The target is holo-[acyl-carrier-protein] synthase from Nitrosomonas europaea.

Target sequence: MIYGIGTDLVDPARIASSLERYGEQFARRVLADSEWPDYLEHIKPALFLAKRFAAKEAFSKATGTGLRAPVMFGNMAVQHDSQGKPYFEFQQELAEWIGQRGITRHHLSISDELTMVSAFVVLEK

Starting nanobody, numbered sequentially along the chain: EVQLVESGGGLVKPGGSLRLSCAASGFTISDNSMFWFRQAPGKEREFVSAIFFDGSIHYADSVKGRFTISRDNAKNSLYLQMNSLRAEDTAVYYCVTRIFRGSKQTAYWGQGTLVTVSS

The predicted pose of the binder on its target:
Amino acid sequence: MIYGIGTDLVDPARIASSLERYGEQFARRVLADSEWPDYLEHIKPALFLAKRFAAKEAFSKATGTGLRAPVMFGNMAVQHDSQGKPYFEFQQELAEWIGQRGITRHHLSISDELTMVSAFVVLEK
Amino acid sequence: EVQLVESGGGLVKPGGSLRLSCAASGFTISDNSMFWFRQAPGKEREFVSAIFFDGSIHYADSVKGRFTISRDNAKNSLYLQMNSLRAEDTAVYYCVTRIFRGSKQTAYWGQGTLVTVSS
């Protein structure tokens, strides 16, 4: 049964502008600690951040709460399985909050095209 | 040319302390965000701490309260004071920065310094 769905669209150029203006302080607001090694080595840092931003925003919409503690960017990391499929890893506080709301599974899809990144999240109960 | 050279690693008993140093050249440390990462044998690289160019500081939960990041702008050097060391802190520690030159962004990693925490 579906608990909620969320989607978000991000223009990487807006992320690039934020990086130019605020530097790595902007990345700090988007990334969980475990995401920093890959981010620092990524050849397109604005695209990397745009994908994380879109995925995490889509998650916050799927919960129905938006970005409110413990649903915060730093409490979730986007990881990829051996086939390259994206998924979330959650910090303990957020994982517990998810369980308390009866959410049993999540699905994450990320697509990008030239000037847009889209993310889609489905939460199951 | 951008260079980062770590030093200060070694063998220490649990509960001990070490101070790591990173001498930077080819750029001004105060104009850039600086990072410490570590990699234990057979594991992926792990974030340890950062000092951002505005002076704000962040620590991984696993080291918070035990490690202190700092910089000395006059010496163009980054430091990591490590106290209350544990066996799980055993790793190669890396000094890292990202440098922006025009539109190009490049990450630079030092060679690493080995910290071994063993009884």

All structures and binding effects described here are computed predictions rather than measurements.

## Design 1: D54I, R98V and Q105I

Three polar binder residues become aliphatic. D54 in CDR2 hydrogen-bonds to target Q25. In CDR3, R98 forms a salt bridge with target E24 and hydrogen-bonds to the backbone of Y39 and L40, while Q105 rests on target P45.

This binder is predicted to greatly underperform the starting design, which is retained. It has no reliable bound pose. Losing so much polar bonding is a plausible cause, but no single swap can be blamed.

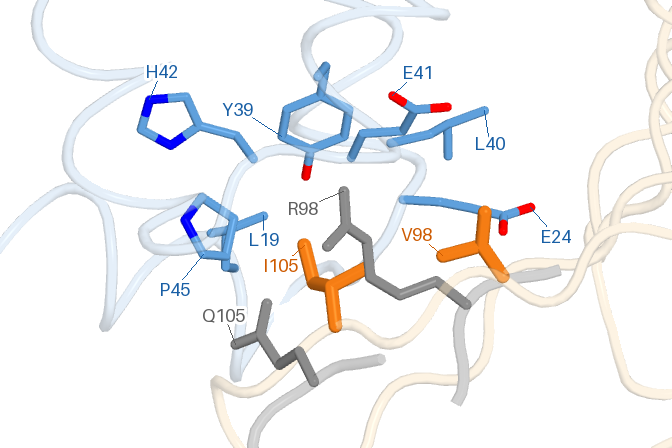
R98V and Q105I near target E24, Y39, L40 and P45, with old side chains gray, new ones orange and target residues blue. In every panel, a dashed line is a polar contact in that particular model; the text follows the consensus of the predictions, so the two can differ.

## Design 2: S33H

Histidine replaces the small CDR1 serine that lies against target E24.

Against the best design so far, the S33H variant loses heavily on predicted affinity. No dependable complex emerges, perhaps because the imidazole ring needs more room than this site offers. The serine stays.

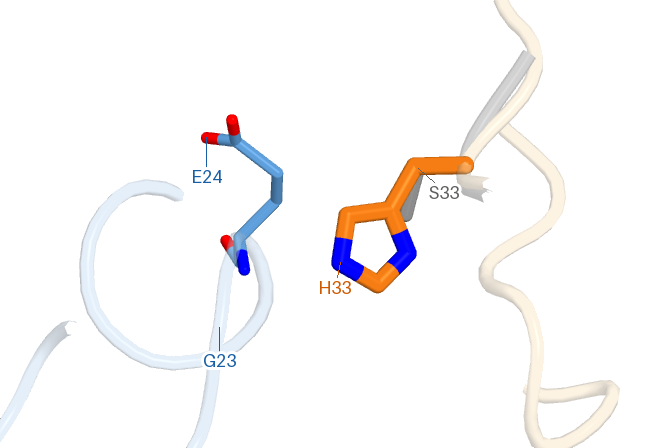
S33H beside target G23 and E24.

## Design 3: F52I

F52 in CDR2, which contacts target E24, Q25, R28 and W36, becomes isoleucine.

The takeaway for F52I is that modelled binding deteriorates sharply. The binder's placement becomes uncertain, and the swap is dropped. Hydrophobicity alone seems insufficient, since a branched side chain probably cannot span the surface that a flat ring covers.

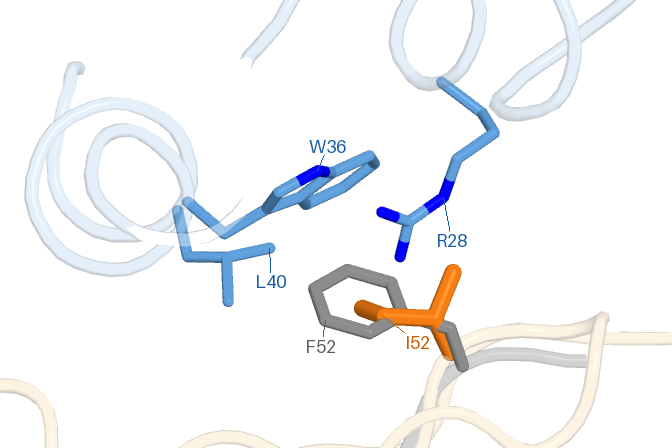
F52I with target R28, W36 and L40, the old binder overlaid on the new pose.

## Design 4: F35K

Lysine replaces F35 in CDR1, whose ring sits against target W36 and L40.

The verdict on F35K is greatly reduced predicted binding, with no convincing pose. A charge is probably costly to bury against these nonpolar side chains, and F35 is kept.

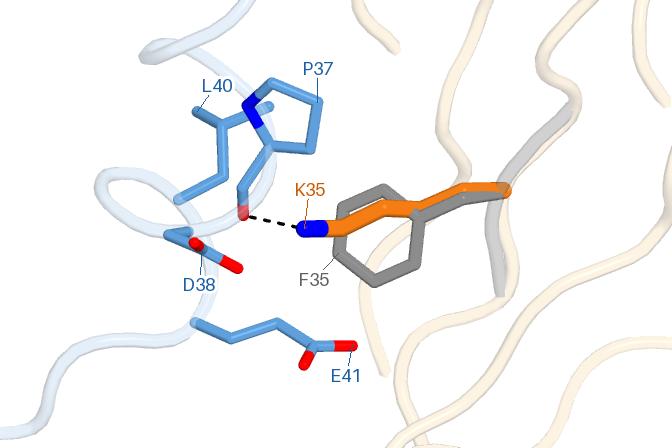
F35K with target P37, D38, L40 and E41, the old binder overlaid on the new pose.

## Design 5: F53R

F53 in CDR2, which only grazes target Y22 and G23, becomes arginine.

The binder carrying F53R is predicted to outperform the best design so far by a wide margin, and the swap is carried forward. R53 hydrogen-bonds to the backbone of target R21. Binder H58 gains contact with target R28 and binder R98 with target P45, although binder S56 loses its hydrogen bond to R28. The likely benefit is that an underused ring gives way to a long donor able to reach a backbone carbonyl near the end of a helix.

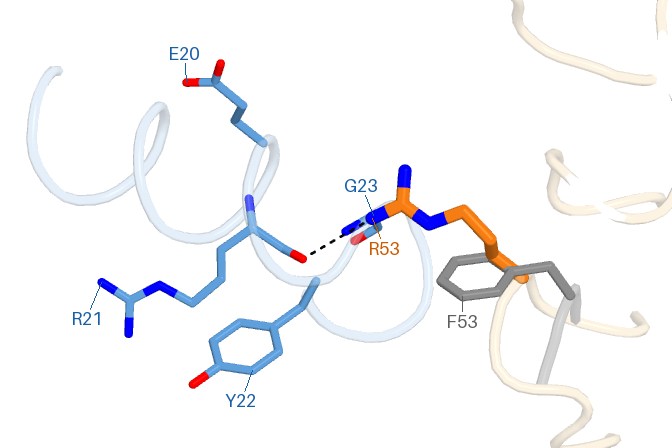
F53R beside target E20, R21, Y22 and G23.

## Design 6: F100R

Arginine replaces F100 in CDR3, which lightly brushes target L19 and E24.

Against the best design so far, the F100R variant roughly ties on predicted affinity and is not adopted. R100 only skims target E20. Binder A107 gains contact with target L40, while binder Q105 leaves target P45. Unlike R53, this arginine finds no hydrogen-bonding partner, which may be why it adds nothing.

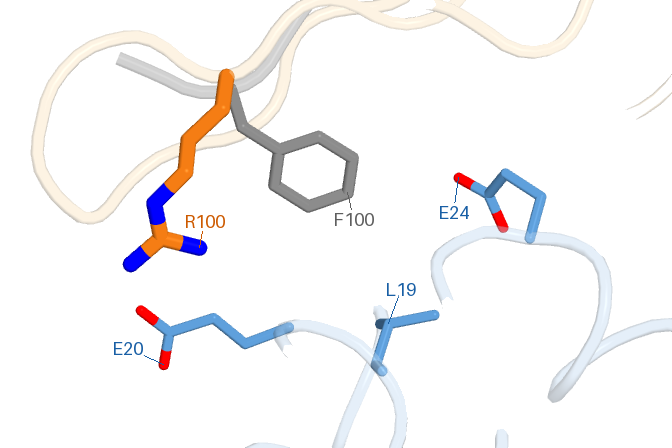
F100R near target L19, E20 and E24.

## Design 7: F52R, H58E and R98W

Three interface residues change together. Binder F52 covers the target patch around Q25, and H58 in CDR2 lies on target R28 and hydrogen-bonds to D33. Binder R98 pairs with target E24 and bonds to the backbone of Y39, L40 and H42.

The takeaway is that computed binding deteriorates severely, and all three swaps are discarded. No pose can be trusted. Glutamate may repel target D33, and tryptophan cannot reproduce the salt bridge, but the individual effects are not separable.

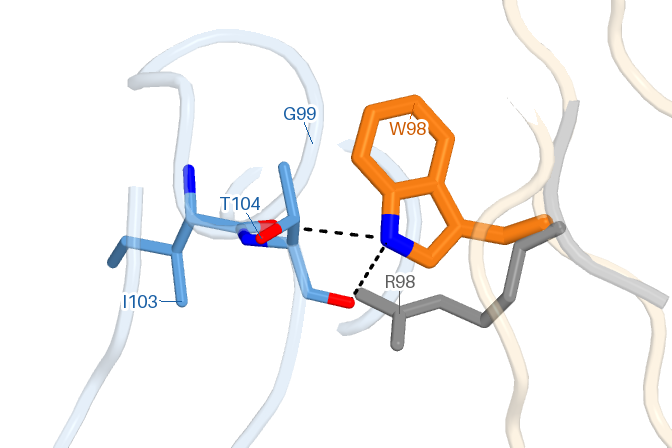
R98W with target G99, I103 and T104, the old binder overlaid on the new pose.

## Design 8: F35K

This swap is now made in the binder containing R53, where F35 touches target E24 as well as W36 and L40.

The verdict is again much weaker predicted binding, with no settled pose, so F35 remains. The nearby acid apparently cannot compensate for placing lysine on a largely hydrophobic patch.

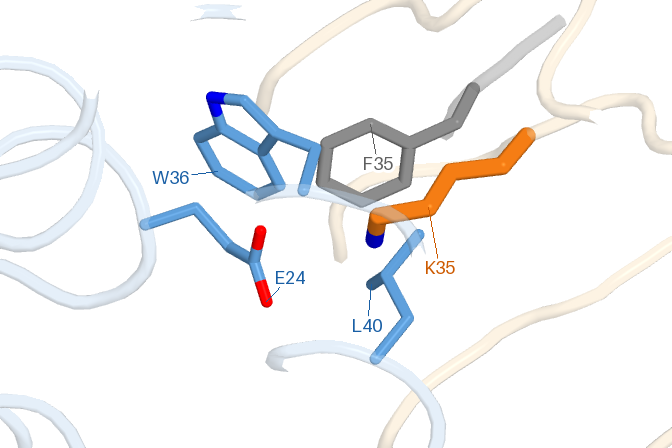
F35K with target E24, W36 and L40.

## Design 9: G102S

Serine replaces G102, a CDR3 residue with no persistent target contact.

The binder carrying G102S is expected to outperform the best design so far, and takes its place. S102 makes no lasting contact either, but further along the loop T106 now meets target E41 and I43, and A107 forms a backbone-to-backbone hydrogen bond with target L40. Binder Q105 loses contact with target P45. Serine is less flexible than glycine and may act indirectly by biasing the loop's shape.

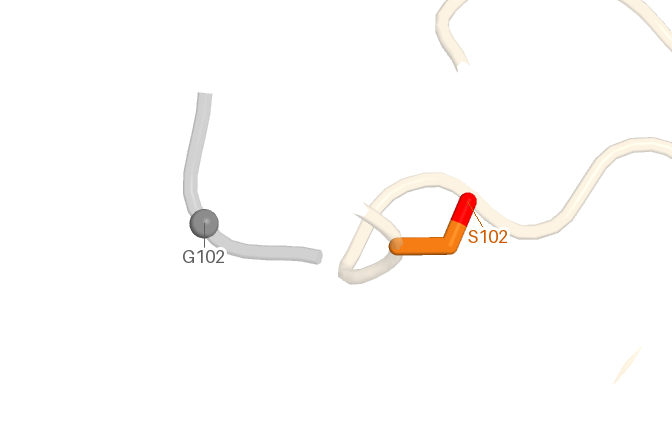
G102S, the old binder overlaid on the new pose, with no target residue close enough to draw.

## Design 10: F100K

Binder F100, which now rests against target E24, becomes lysine.

Against the best design so far, the F100K variant loses on predicted affinity and is set aside. K100 holds no stable contact. Binder R98 loses its salt bridge to target E24 and its packing on Y39, although framework R45 gains a salt bridge to target E41. The ring may help position R98 in this version of the loop. It was less engaged when arginine replaced it, which could explain why that swap was neutral.

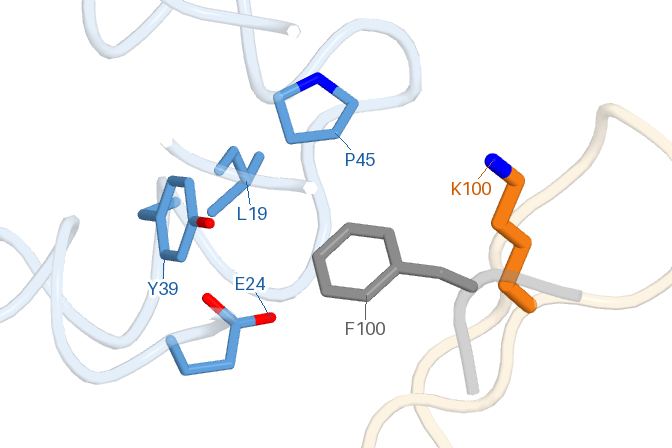
F100K near target L19, E24, Y39 and P45.

## Design 11: T106M

Methionine replaces T106 in CDR3, which contacts target E41 and I43.

The takeaway for T106M is that modelled binding deteriorates, so threonine stays. M106 does not settle on the target, and the hydrogen bonds from binder A107 to target L40 and from binder W109 to target E41 disappear. Gains elsewhere, including binder Q105 returning to target P45, do not compensate. The β-branched threonine may better support an extended backbone here.

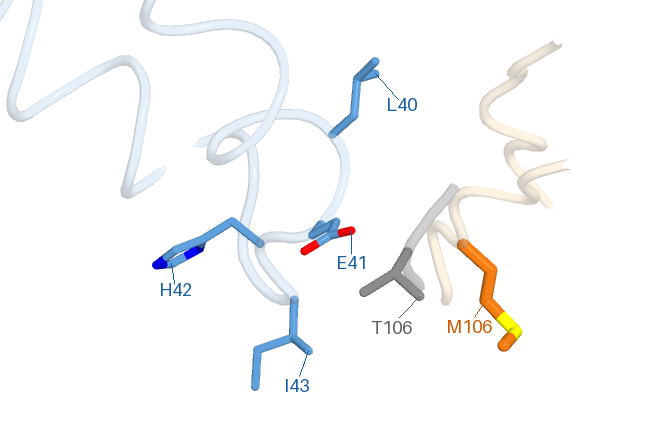
T106M beside target L40, E41, H42 and I43.

## Design 12: H58Y

Binder H58, which lies against target R28 and hydrogen-bonds to D33, becomes tyrosine.

The verdict on H58Y is reduced predicted binding, and histidine is retained. Y58 preserves both interactions and adds packing on D33, yet binder F35, F47 and R98 lose their packing on target L40, W36 and Y39, respectively. The larger ring may fit locally while easing the binder off the hydrophobic patch.

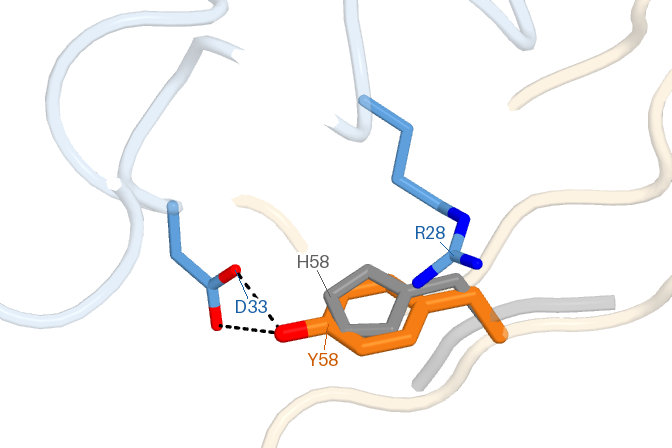
H58Y with target R28 and D33.

## Design 13: S33A, I57T and Q105Y

Each CDR receives one swap. Beforehand, binder S33 touches target E24, the backbone of I57 hydrogen-bonds to target R28, and Q105 rests on target I43.

The binder carrying these swaps is predicted to slightly outperform the best design so far, and all three are carried forward. A33 still contacts E24, T57 only grazes R28, and Y105 lies against target L19 and P45. The contacts that binder T106 and A107 gained with G102S are lost. Tyrosine's reach across two nonpolar residues may help, but the small gain belongs to the combination.

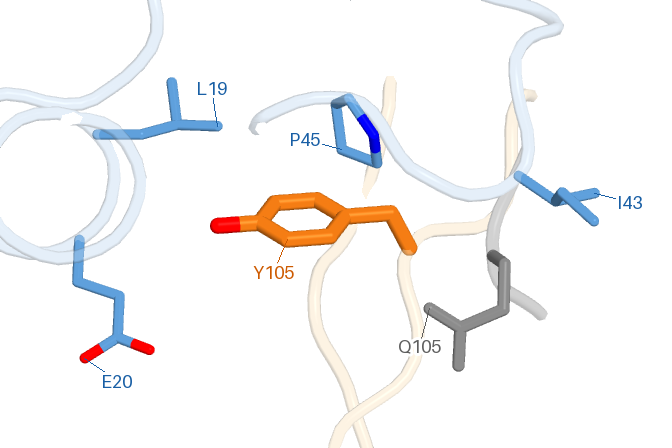
Q105Y near target L19, E20, I43 and P45.

## Design 14: Y105M

Methionine replaces the CDR3 tyrosine that spans target L19 and P45.

Against the best design so far, the Y105M variant loses on computed affinity, so tyrosine is kept. M105 reaches P45 but not L19. At target Q25, binder D54 loses packing while binder S56 gains a hydrogen bond. This single swap suggests that a broad, rigid ring bridges L19 and P45 better than a flexible chain.

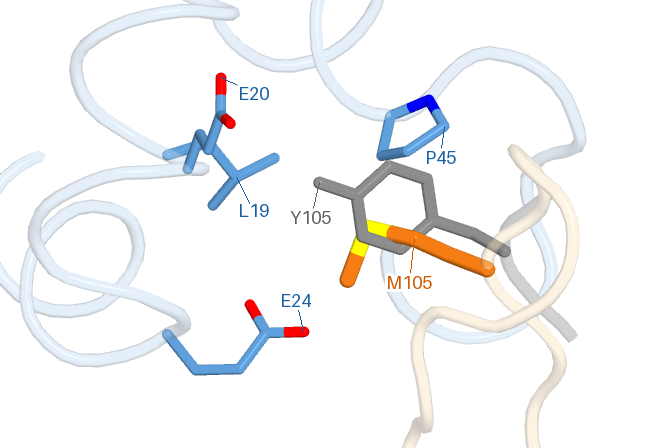
Y105M near target L19, E20, E24 and P45.

## Design 15: D54S

D54 in CDR2, which both touches and hydrogen-bonds to target Q25, becomes serine.

The takeaway for D54S is that predicted binding holds about steady, and the swap is not adopted. S54 scarcely reaches Q25, but binder S56 now hydrogen-bonds to it, and binder H58 bonds to target R28. These neighbours seem to make up for the loss.

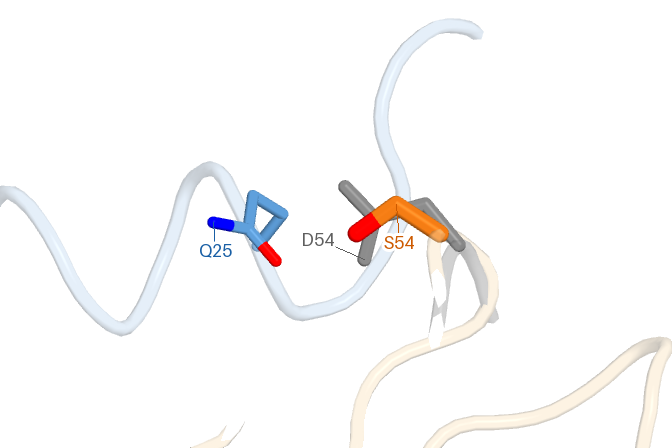
D54S beside target Q25.

## What the target wants from a binder

The best design overall is design 13, carrying S33A, F53R, I57T, G102S and Q105Y. It has a confidently modelled interface and is predicted to bind far better than the starting nanobody.

Final sequence: EVQLVESGGGLVKPGGSLRLSCAASGFTISDNAMFWFRQAPGKEREFVSAIFRDGSTHYADSVKGRFTISRDNAKNSLYLQMNSLRAEDTAVYYCVTRIFRSSKYTAYWGQGTLVTVSS

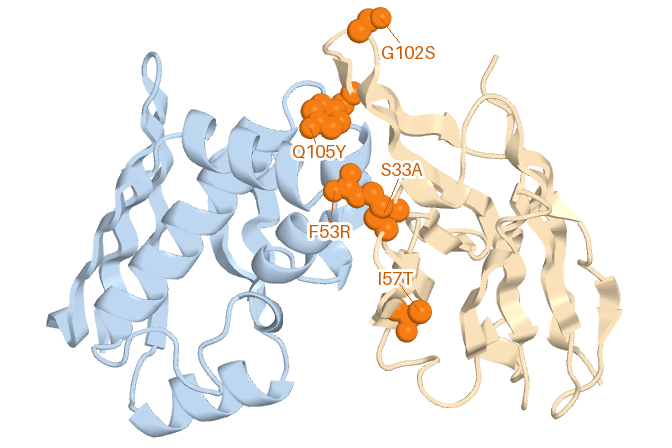
The final complex, with the target pale blue, the binder pale orange and side chains that differ from the start as orange spheres.

The predictions favor an aromatic core, with binder F35 and framework F37 and F47 covering the target surface around W36 and L40, and F52 lying across target E24, Q25 and R28. Polar contacts surround it: binder R53 reaches the backbone of target R21 and Y22, H58 bonds to target D33, and W109 to target E41. R98 links target E24 and Y39 and looks important, although it was only replaced alongside other residues.

They also favor a small side chain at binder position 33, tyrosine at 105 to span target L19 and P45, and serine over glycine at 102, while position 54 accepts aspartate or serine. They disfavor lysine at 35 or 100, isoleucine in place of the ring at 52, methionine at 105 or 106, and the added bulk of histidine at 33 or tyrosine at 58.